The target was a response regulator from Sphingomonas.

Target sequence: MRNGYGNTILVVDDEERIRSIIGEHLDECGFKTVLACNGDDALLLVKKCPEIDLIITDVKMPGILNGFDFIESALASRPTLRTIIMSGFTDEAETRRHVAQRFLIKPFTMSYLENEVYGLLEIDS

Starting minibinder sequence: MRGDYKKYFKSRKDYNDLALGIESNPEYEEAVDKMTDEEFDEFMRLLVNGDPKFVEILKKAAKR

In silico complex, binder last:
Amino acid sequence: MRNGYGNTILVVDDEERIRSIIGEHLDECGFKTVLACNGDDALLLVKKCPEIDLIITDVKMPGILNGFDFIESALASRPTLRTIIMSGFTDEAETRRHVAQRFLIKPFTMSYLENEVYGLLEIDS
Amino acid sequence: MRGDYKKYFKSRKDYNDLALGIESNPEYEEAVDKMTDEEFDEFMRLLVNGDPKFVEILKKAAKR
């Protein structure tokens, strides 16, 4: 239940309900979570918060940066970040799936997301 | 929303989280409503097990 201790995860999604569900689940796992509703604010958080270890972002977001652009900019700044992109099945994002270490197609269970996070952070569960 | 989602999940929380995702995206809801019972059963089994092949079923149904 508390396998996430010592790790901080940034969750980026413009849909407040989805952002809250993911954040609450990861909090229950023991992670610290940081939330953003767009890529521009998320990039500022990456720059301001060196403790962020892993990013989970939606592809489609309002503002200048989509999820792919945000990930590329974040990695340019901090190449050691772990990265997960969430995509809708109609978003036609598959050609750029390589931008992130994990590419998850919605919908998915919180248990599935949790296992992908553990795998990237090399947490035995 | 289609069918008896509950039988595929270990917890009410996992079921509620998935149902919320579908409700927030009408394209998913419409595609799911177009599935045969056999397709829906396979879609749900793949989804719960984290098998991305569920996307193929969604796309096929969405084209109807």
């Amino acid at each position: 239940m508390r396998n996430g201790y010592g790790n901080t995860i940034l969750v980026v999604d413009d849909e407040e309900r989805i952002r809250s569900i993911i954040g609450e689940h990861l909090d229950e796992c023991g992670f610290k979570t940081v939330l953003a509703c767009n890529g521009d604010d998320a990039l500022l958080l990456v720059k301001k918060c060196p403790e962020i270890d892993l990013i989970i972002t939606d592809v489609k977001m309002p503002g200048i940066l989509n999820g792919f652009d945000f990930i590329e900019s974040a990695l340019a700044s901090r190449p050691t970040l772990r990265t997960i992109i969430m995509s809708g099945f109609t978003d036609e994002a598959e050609t750029r799936r390589h931008v992130a270490q994990r590419f998850l197609i919605k919908p998915f269970t919180m248990s599935y997301l949790e296992n992908e996070v553990y795998g990237l952070l090399e947490i035995d569960s | 929303m289609r069918g008896d989602y509950k039988k595929y999940f270990k917890s009410r929380k996992d079921y509620n989280d998935l149902a919320l995702g579908i409700e927030s995206n009408p394209e998913y809801e419409e595609a799911v409503d177009k599935m045969t019972d056999e397709e829906f059963d396979e879609f749900m089994r793949l989804l719960v097990n984290g098998d991305p092949k569920f996307v193929e079923i969604l796309k096929k149904a969405a084209k109807r």

Nothing was tested at the bench, and all structures and effects on binding are computational predictions.

Our calculations indicated that Val55→Lys in the binder disfavored complex formation relative to the starting design, which served as the reference until a better one replaced it. Val55, in helix 4, had rested against target Ile105, whereas the variant could not be placed reliably on the target. A long, charged side chain was probably a poor partner for isoleucine.

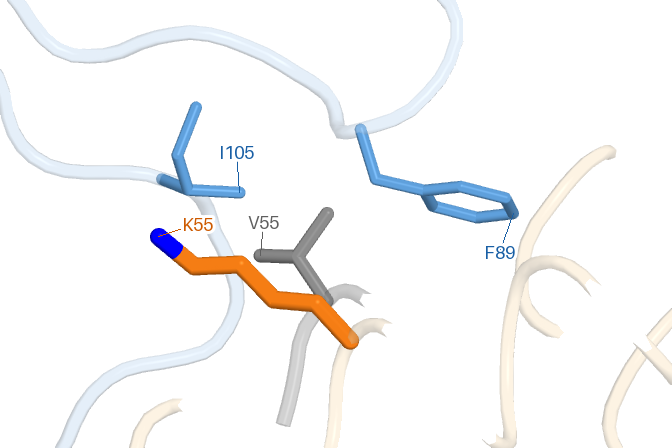
Val55→Lys near target Phe89 and Ile105, with the old side chain in gray, the new one in orange and target residues in blue. Dashes in these pictures mark polar contacts in a single prediction; the text goes by what most predictions agree on, which may be fewer bonds.

The binder bearing Arg45→Lys was predicted to hold the target about as well as the reference. Neither basic residue at this helix 3 position made a lasting target contact. Elsewhere, binder Glu27 lost its hydrogen bond and packing with target Thr90 at no evident cost. The swap was not retained.

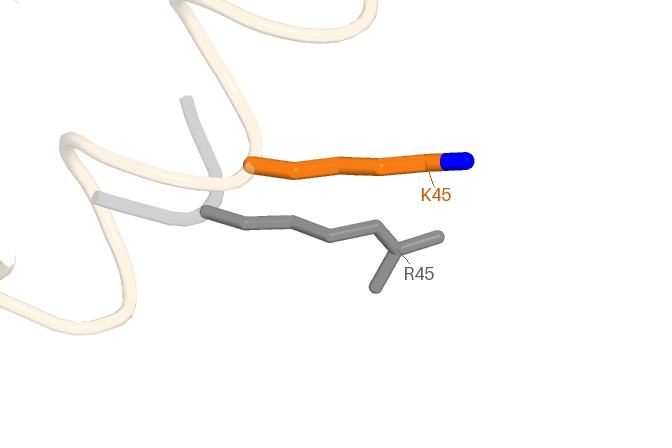
Arg45→Lys, with no target residue near enough to draw.

The Leu47→Glu + Leu58→Phe design was expected to bind less tightly than the reference. Binder Leu47 (helix 3) had lain against target Pro107, and Leu58 (helix 4) against target Phe89; afterwards, no dependable binding mode emerged. Either the new charge or the bulkier ring could have disturbed these nonpolar contacts.

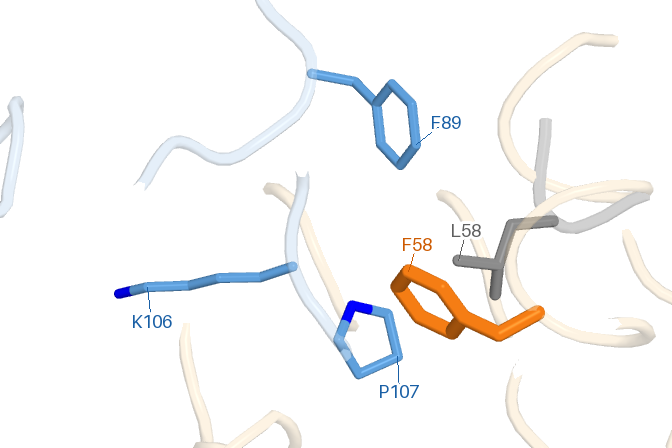
Leu58→Phe near target Phe89, Lys106 and Pro107.

After Ser24→Lys + Lys59→Tyr, the modelled interface was plausibly less stable than that of the reference. Binder Ser24 (helix 1) had grazed target Glu15 and Ile18, and Lys59 (helix 4) had leaned on target Phe89. Lysine beside glutamate and tyrosine beside phenylalanine were chemically reasonable pairings, but the placement of this design was too uncertain to show whether either formed.

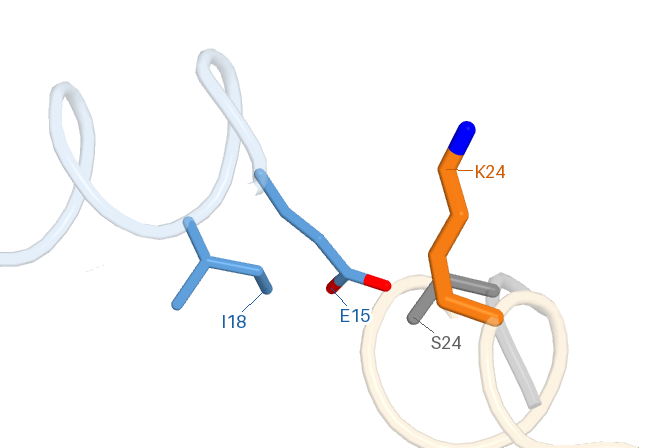
Ser24→Lys near target Glu15 and Ile18.

Predicted binding strength for Phe54→Val + Lys59→Glu seemed lower than for the reference. These helix 4 residues had covered target Pro107 and Phe89, respectively, and the variant found no well-defined position. Valine may have been too short to replace a ring against proline, although the charge reversal could also have contributed.

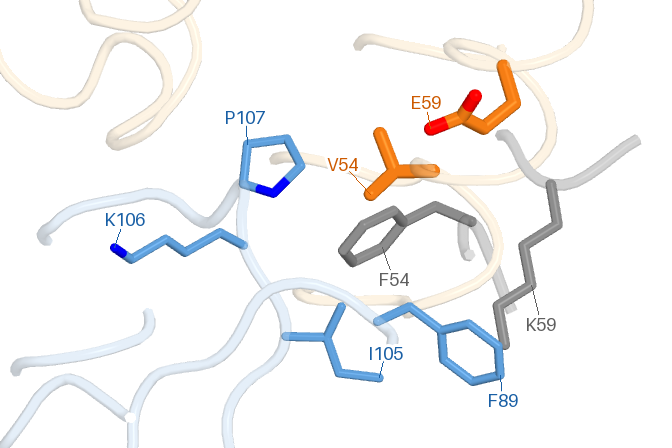
Phe54→Val + Lys59→Glu near target Phe89, Ile105, Lys106 and Pro107.

Calculations indicated that Phe9→His + Phe54→Pro disfavored the complex relative to the reference. Binder Phe9, in a loop, had brushed target Thr109, while Phe54 had met target Pro107. The new complex could not be modelled with confidence. Both swaps removed hydrophobic surface, and proline, which lacks a backbone NH, may also have distorted helix 4.

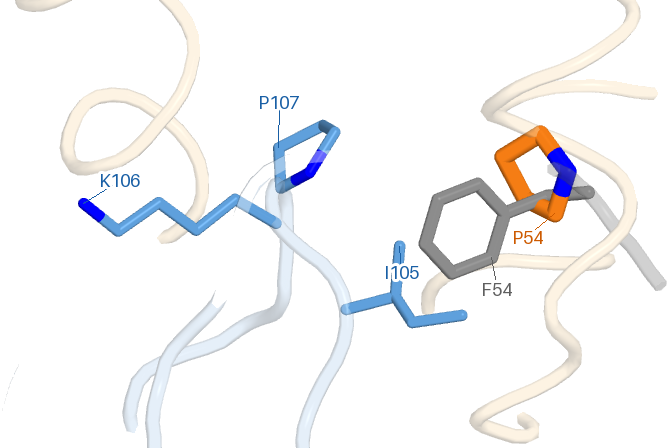
Phe54→Pro near target Ile105, Lys106 and Pro107.

The binder bearing Asp14→Gly + Val55→Ile was predicted to adhere less well than the reference. Its Asp14 (helix 1) had hydrogen-bonded to target Ser111, and its Val55 had contacted target Ile105; the variant's docking was uncertain. Glycine removed the hydrogen-bonding side chain and tends to loosen helices, but crowding by the larger isoleucine was not excluded.

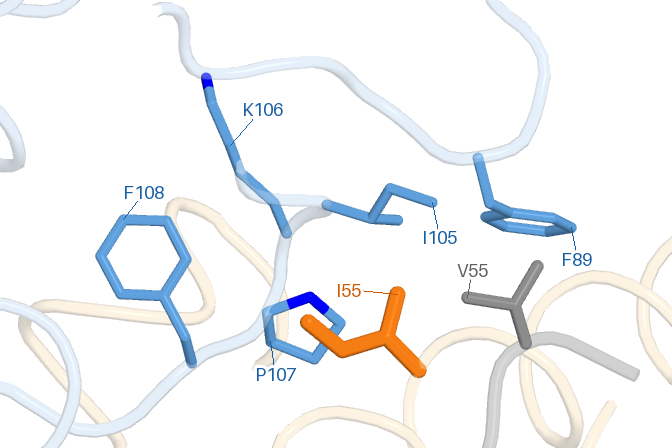
Val55→Ile, with the variant overlaid on the earlier design's pose, near target Phe89, Ile105, Lys106, Pro107 and Phe108.

The Ile22→Val design was expected to bind about as tightly as the reference, which was kept. Neither side chain at this helix 1 position engaged the target consistently, so removing one carbon apparently mattered little.

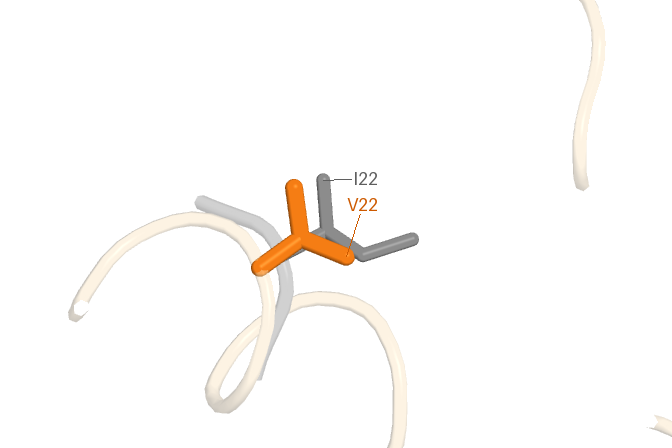
Ile22→Val, with no target residue within drawing range.

After Ile22→Val + Tyr28→Met, the modelled interface was plausibly more stable, and this design became the reference. Binder Tyr28 (helix 2) had packed against target Phe89, Lys106 and Pro107 and hydrogen-bonded to the backbone of Phe89 and Lys106. Met28 kept the packing without the hydrogen bonds, while Val22 now just reached target Pro107. Because Ile22→Val alone had been neutral, the gain probably came from methionine, alone or in concert with valine. Its flexible, nonpolar chain may have fitted this surface better than a rigid phenol.

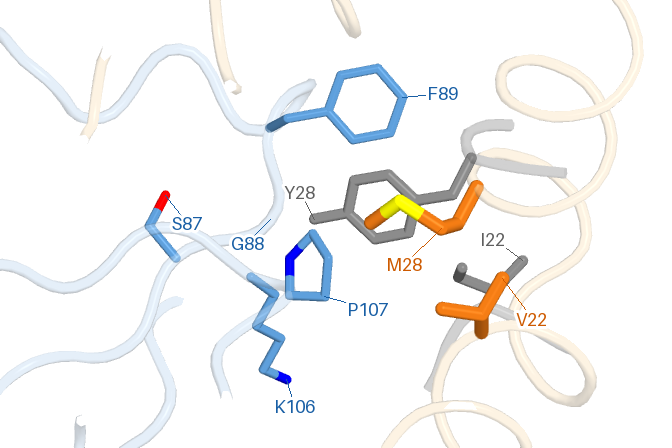
Tyr28→Met + Ile22→Val near target Ser87, Gly88, Phe89, Lys106 and Pro107.

Predicted binding strength for Glu27→Ala + Gly50→Asn seemed lower than for the new reference. In binder helix 2, alanine gave up the hydrogen bond to target Thr90 and only skimmed Phe89 and Thr90. In a binder loop, Asn50 pressed against target Tyr112, which glycine had scarcely reached. The shorter side chain at 27 or the loss of glycine's backbone freedom may have outweighed that added contact.

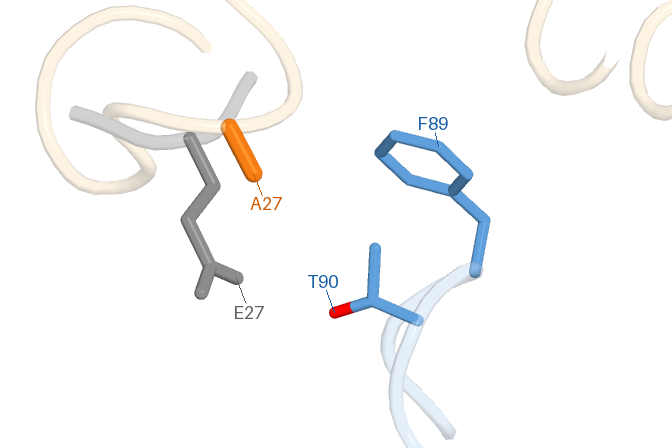
Glu27→Ala near target Phe89 and Thr90.

Our calculations indicated that Gly21→Ile strongly favored complex formation over the reference, and the swap was carried forward. In binder helix 1, glycine had made only marginal contact with target Ile18. The new isoleucine nestled against the target's own Ile21, Lys106 and Pro107. Nearby, binder Leu18, Leu20 and Ser24 gained packing with target Phe108, Ile18 and Glu15, respectively. The branched hydrocarbon most likely filled a hydrophobic gap and seated the helix more closely.

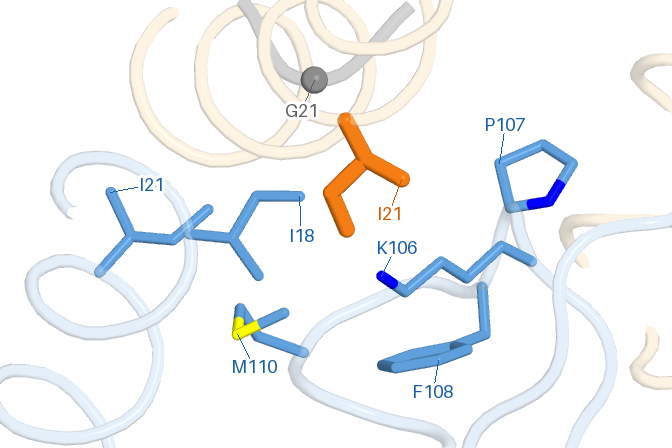
Binder Gly21→Ile near target Ile18, Ile21, Lys106, Pro107, Phe108 and Met110.

The binder bearing Arg45→Lys, now in the Ile21 background, was predicted to hold the target about as well as the reference. Position 45 again had no persistent target partner and kept its positive charge. Arginine was retained.

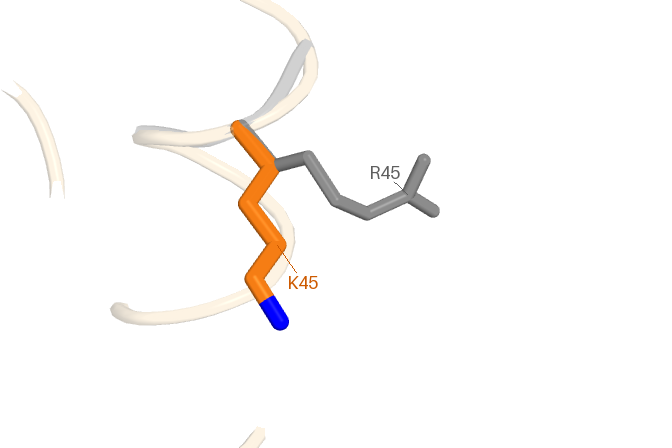
Arg45→Lys, with no target residue close enough to be shown.

The Phe43→Trp + Val55→Ala design was expected to bind less tightly than the reference. Binder Trp43 (helix 3) made fuller contact with target Pro107 than phenylalanine had, and Ala55 still met target Ile105, now joined by binder Phe54. However, binder Ile21 exchanged target Ile21 and Lys106 for Ile18, with which binder Leu20 lost its packing. The larger ring or the smaller residue at 55 may have shifted helix 1 from its seat.

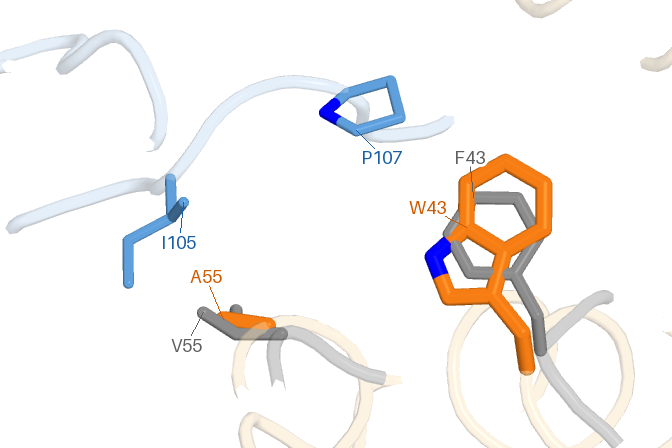
Val55→Ala + Phe43→Trp near target Ile105 and Pro107.

After Glu27→Trp + Phe43→Leu, the modelled interface was plausibly less stable than that of the reference. Trp27 kept glutamate's contact with target Phe89 but not its hydrogen bond to Thr90, and Leu43 lost the light touch on target Pro107. Binder Ile21 and Phe54 gained contacts, but Met28 and Ala62 came away from target Phe89, and Ser24 from target Glu15. The bulky indole may have displaced its neighbors around Phe89.

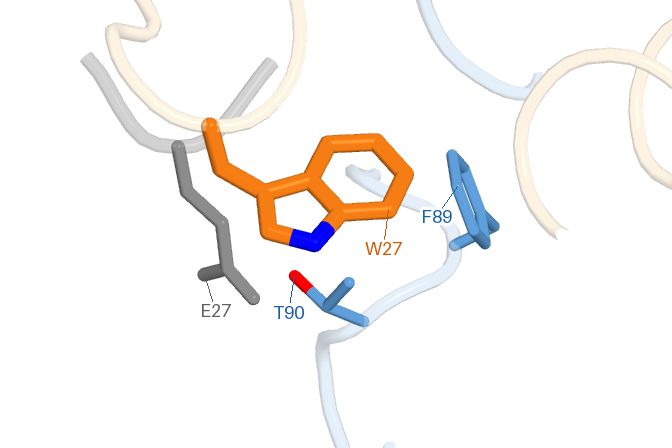
Glu27→Trp near target Phe89 and Thr90.

Predicted binding strength for Val48→Gln + Phe54→Lys seemed lower than for the reference. Gln48 (helix 3) lost valine's faint contact with target Thr109. Lys54 replaced ring packing on target Pro107 with hydrogen bonds to the backbone of Ile105 and Pro107. Although binder Phe43 and Ile21 gained contacts, binder Leu18, Leu20 and Ile21 lost packing with target Phe108, Ile18 and Ile21, respectively. The hydrogen bonds probably did not repay the lost nonpolar contact and the cost of drawing a charge out of water.

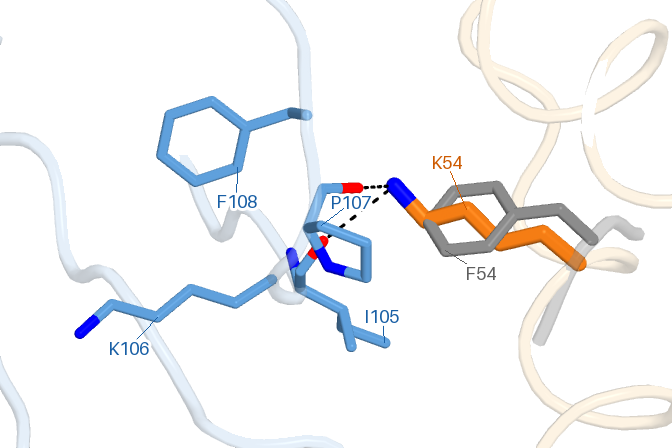
Phe54→Lys near target Ile105, Lys106, Pro107 and Phe108.

Calculations indicated that Val22→Ile + Leu58→Asn disfavored the complex relative to the reference. Binder residues 22 and 58 still met target Pro107 and Phe89, respectively. Yet binder Glu27 and Met28 both left Phe89, and the hydrogen bond to target Thr90 disappeared, despite new packing by binder Ile21, Phe43 and Phe54. Since isoleucine and valine had earlier been interchangeable at 22, the polar amide beside Phe89 was the likelier cause.

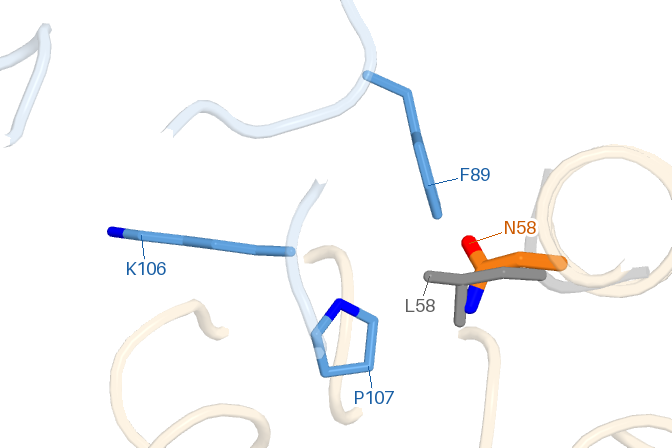
Leu58→Asn near target Phe89, Lys106 and Pro107.

The binder bearing Glu27→Gln + Leu47→Glu was predicted to adhere about as well as the reference, and was not adopted. Gln27 preserved the hydrogen bond to target Thr90, though not the packing on Phe89, suggesting that an uncharged amide could serve here. Glu47 still lay against target Pro107, presumably through its methylene groups. This cast suspicion on Leu58→Phe in the earlier Leu47→Glu design, although the backgrounds differed.

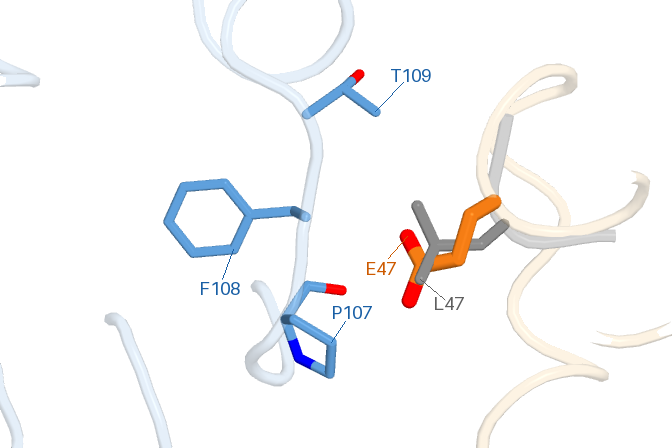
Leu47→Glu near target Pro107, Phe108 and Thr109.

The Phe9→Val design was expected to bind far less tightly than the reference. The binder's loop phenylalanine had by now settled against target Thr109; valine made no sustained target contact, and the binder adopted a different pose. One lost contact hardly explained so large an effect, so the ring may also have supported the binder's own structure.

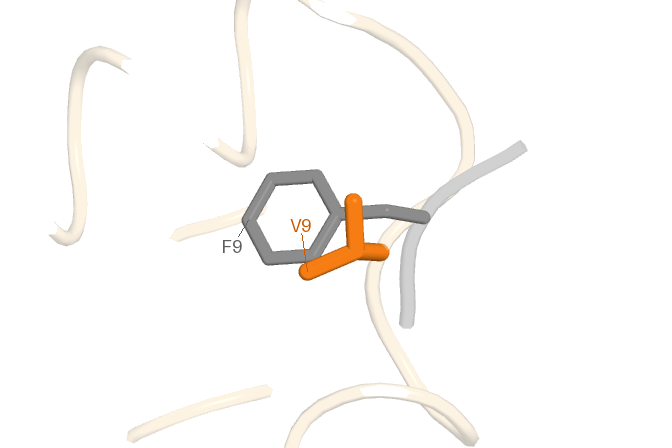
Phe9→Val, with the old binder overlaid on the new pose and no target residue near enough to draw.

After Leu47→Val + Asn49→Lys, the modelled interface was plausibly more stable than that of the reference, and both helix 3 swaps were kept. Val47 maintained the contact with target Pro107, and Lys49 grazed target Tyr112, whereas asparagine had lacked a steady partner. Binder Leu18, Phe43 and Phe54 gained packing with target Thr109, Pro107 and Ile105, respectively. The smaller valine may have allowed a closer approach, but neither swap was tested alone.

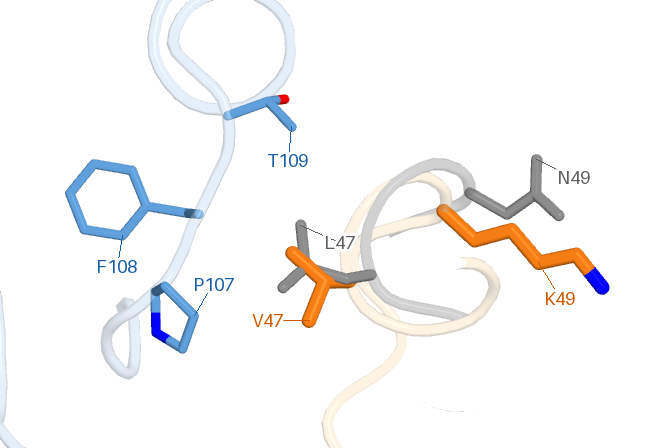
Leu47→Val + Asn49→Lys near target Pro107, Phe108 and Thr109.

The best design overall carried Gly21→Ile + Ile22→Val + Tyr28→Met + Leu47→Val + Asn49→Lys. Its interface was modelled with confidence, and it was predicted to bind far better than the starting design.

Final sequence: MRGDYKKYFKSRKDYNDLALIVESNPEMEEAVDKMTDEEFDEFMRLVVKGDPKFVEILKKAAKR

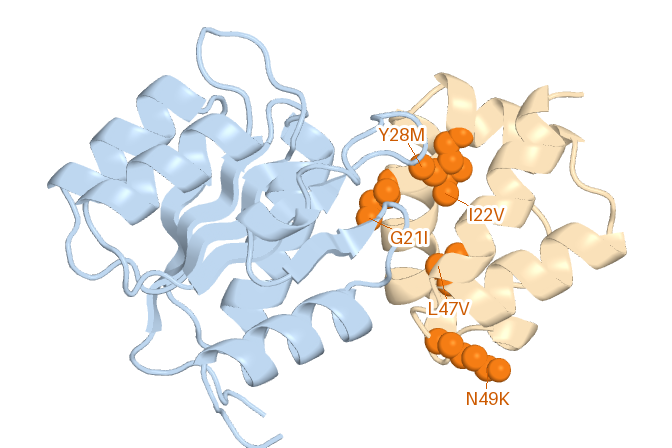
The whole final complex, with the target in pale blue, the binder in pale orange and the side chains that differ from the start as orange spheres.

Taken together, the predictions favored a largely nonpolar binder face centered on target Pro107, which was surrounded by binder Leu18, Ile21, Val22, Met28, Phe43, Val47 and Phe54. The clearest gain came from a branched hydrophobic side chain at binder position 21, bridging target Ile21 and the Lys106–Pro107 loop. Target Phe89 appeared to prefer flexible methionine at binder position 28 and leucine at 58, with Lys59 alongside, while target Ile105 was well served by binder Val55 and Phe54. At the edges, the models favored phenylalanine at binder position 9, near target Thr109, and glutamate or glutamine at 27, able to hydrogen-bond to target Thr90. Position 45 accepted either arginine or lysine.

The predictions argued against valine at binder position 9 and lysine at 55. Less conclusively, because these swaps came in pairs, they disfavored removing the ring at 54, placing asparagine or phenylalanine at 58, and putting alanine or tryptophan at 27. Close nonpolar fit generally appeared to matter more to this target than additional hydrogen bonds.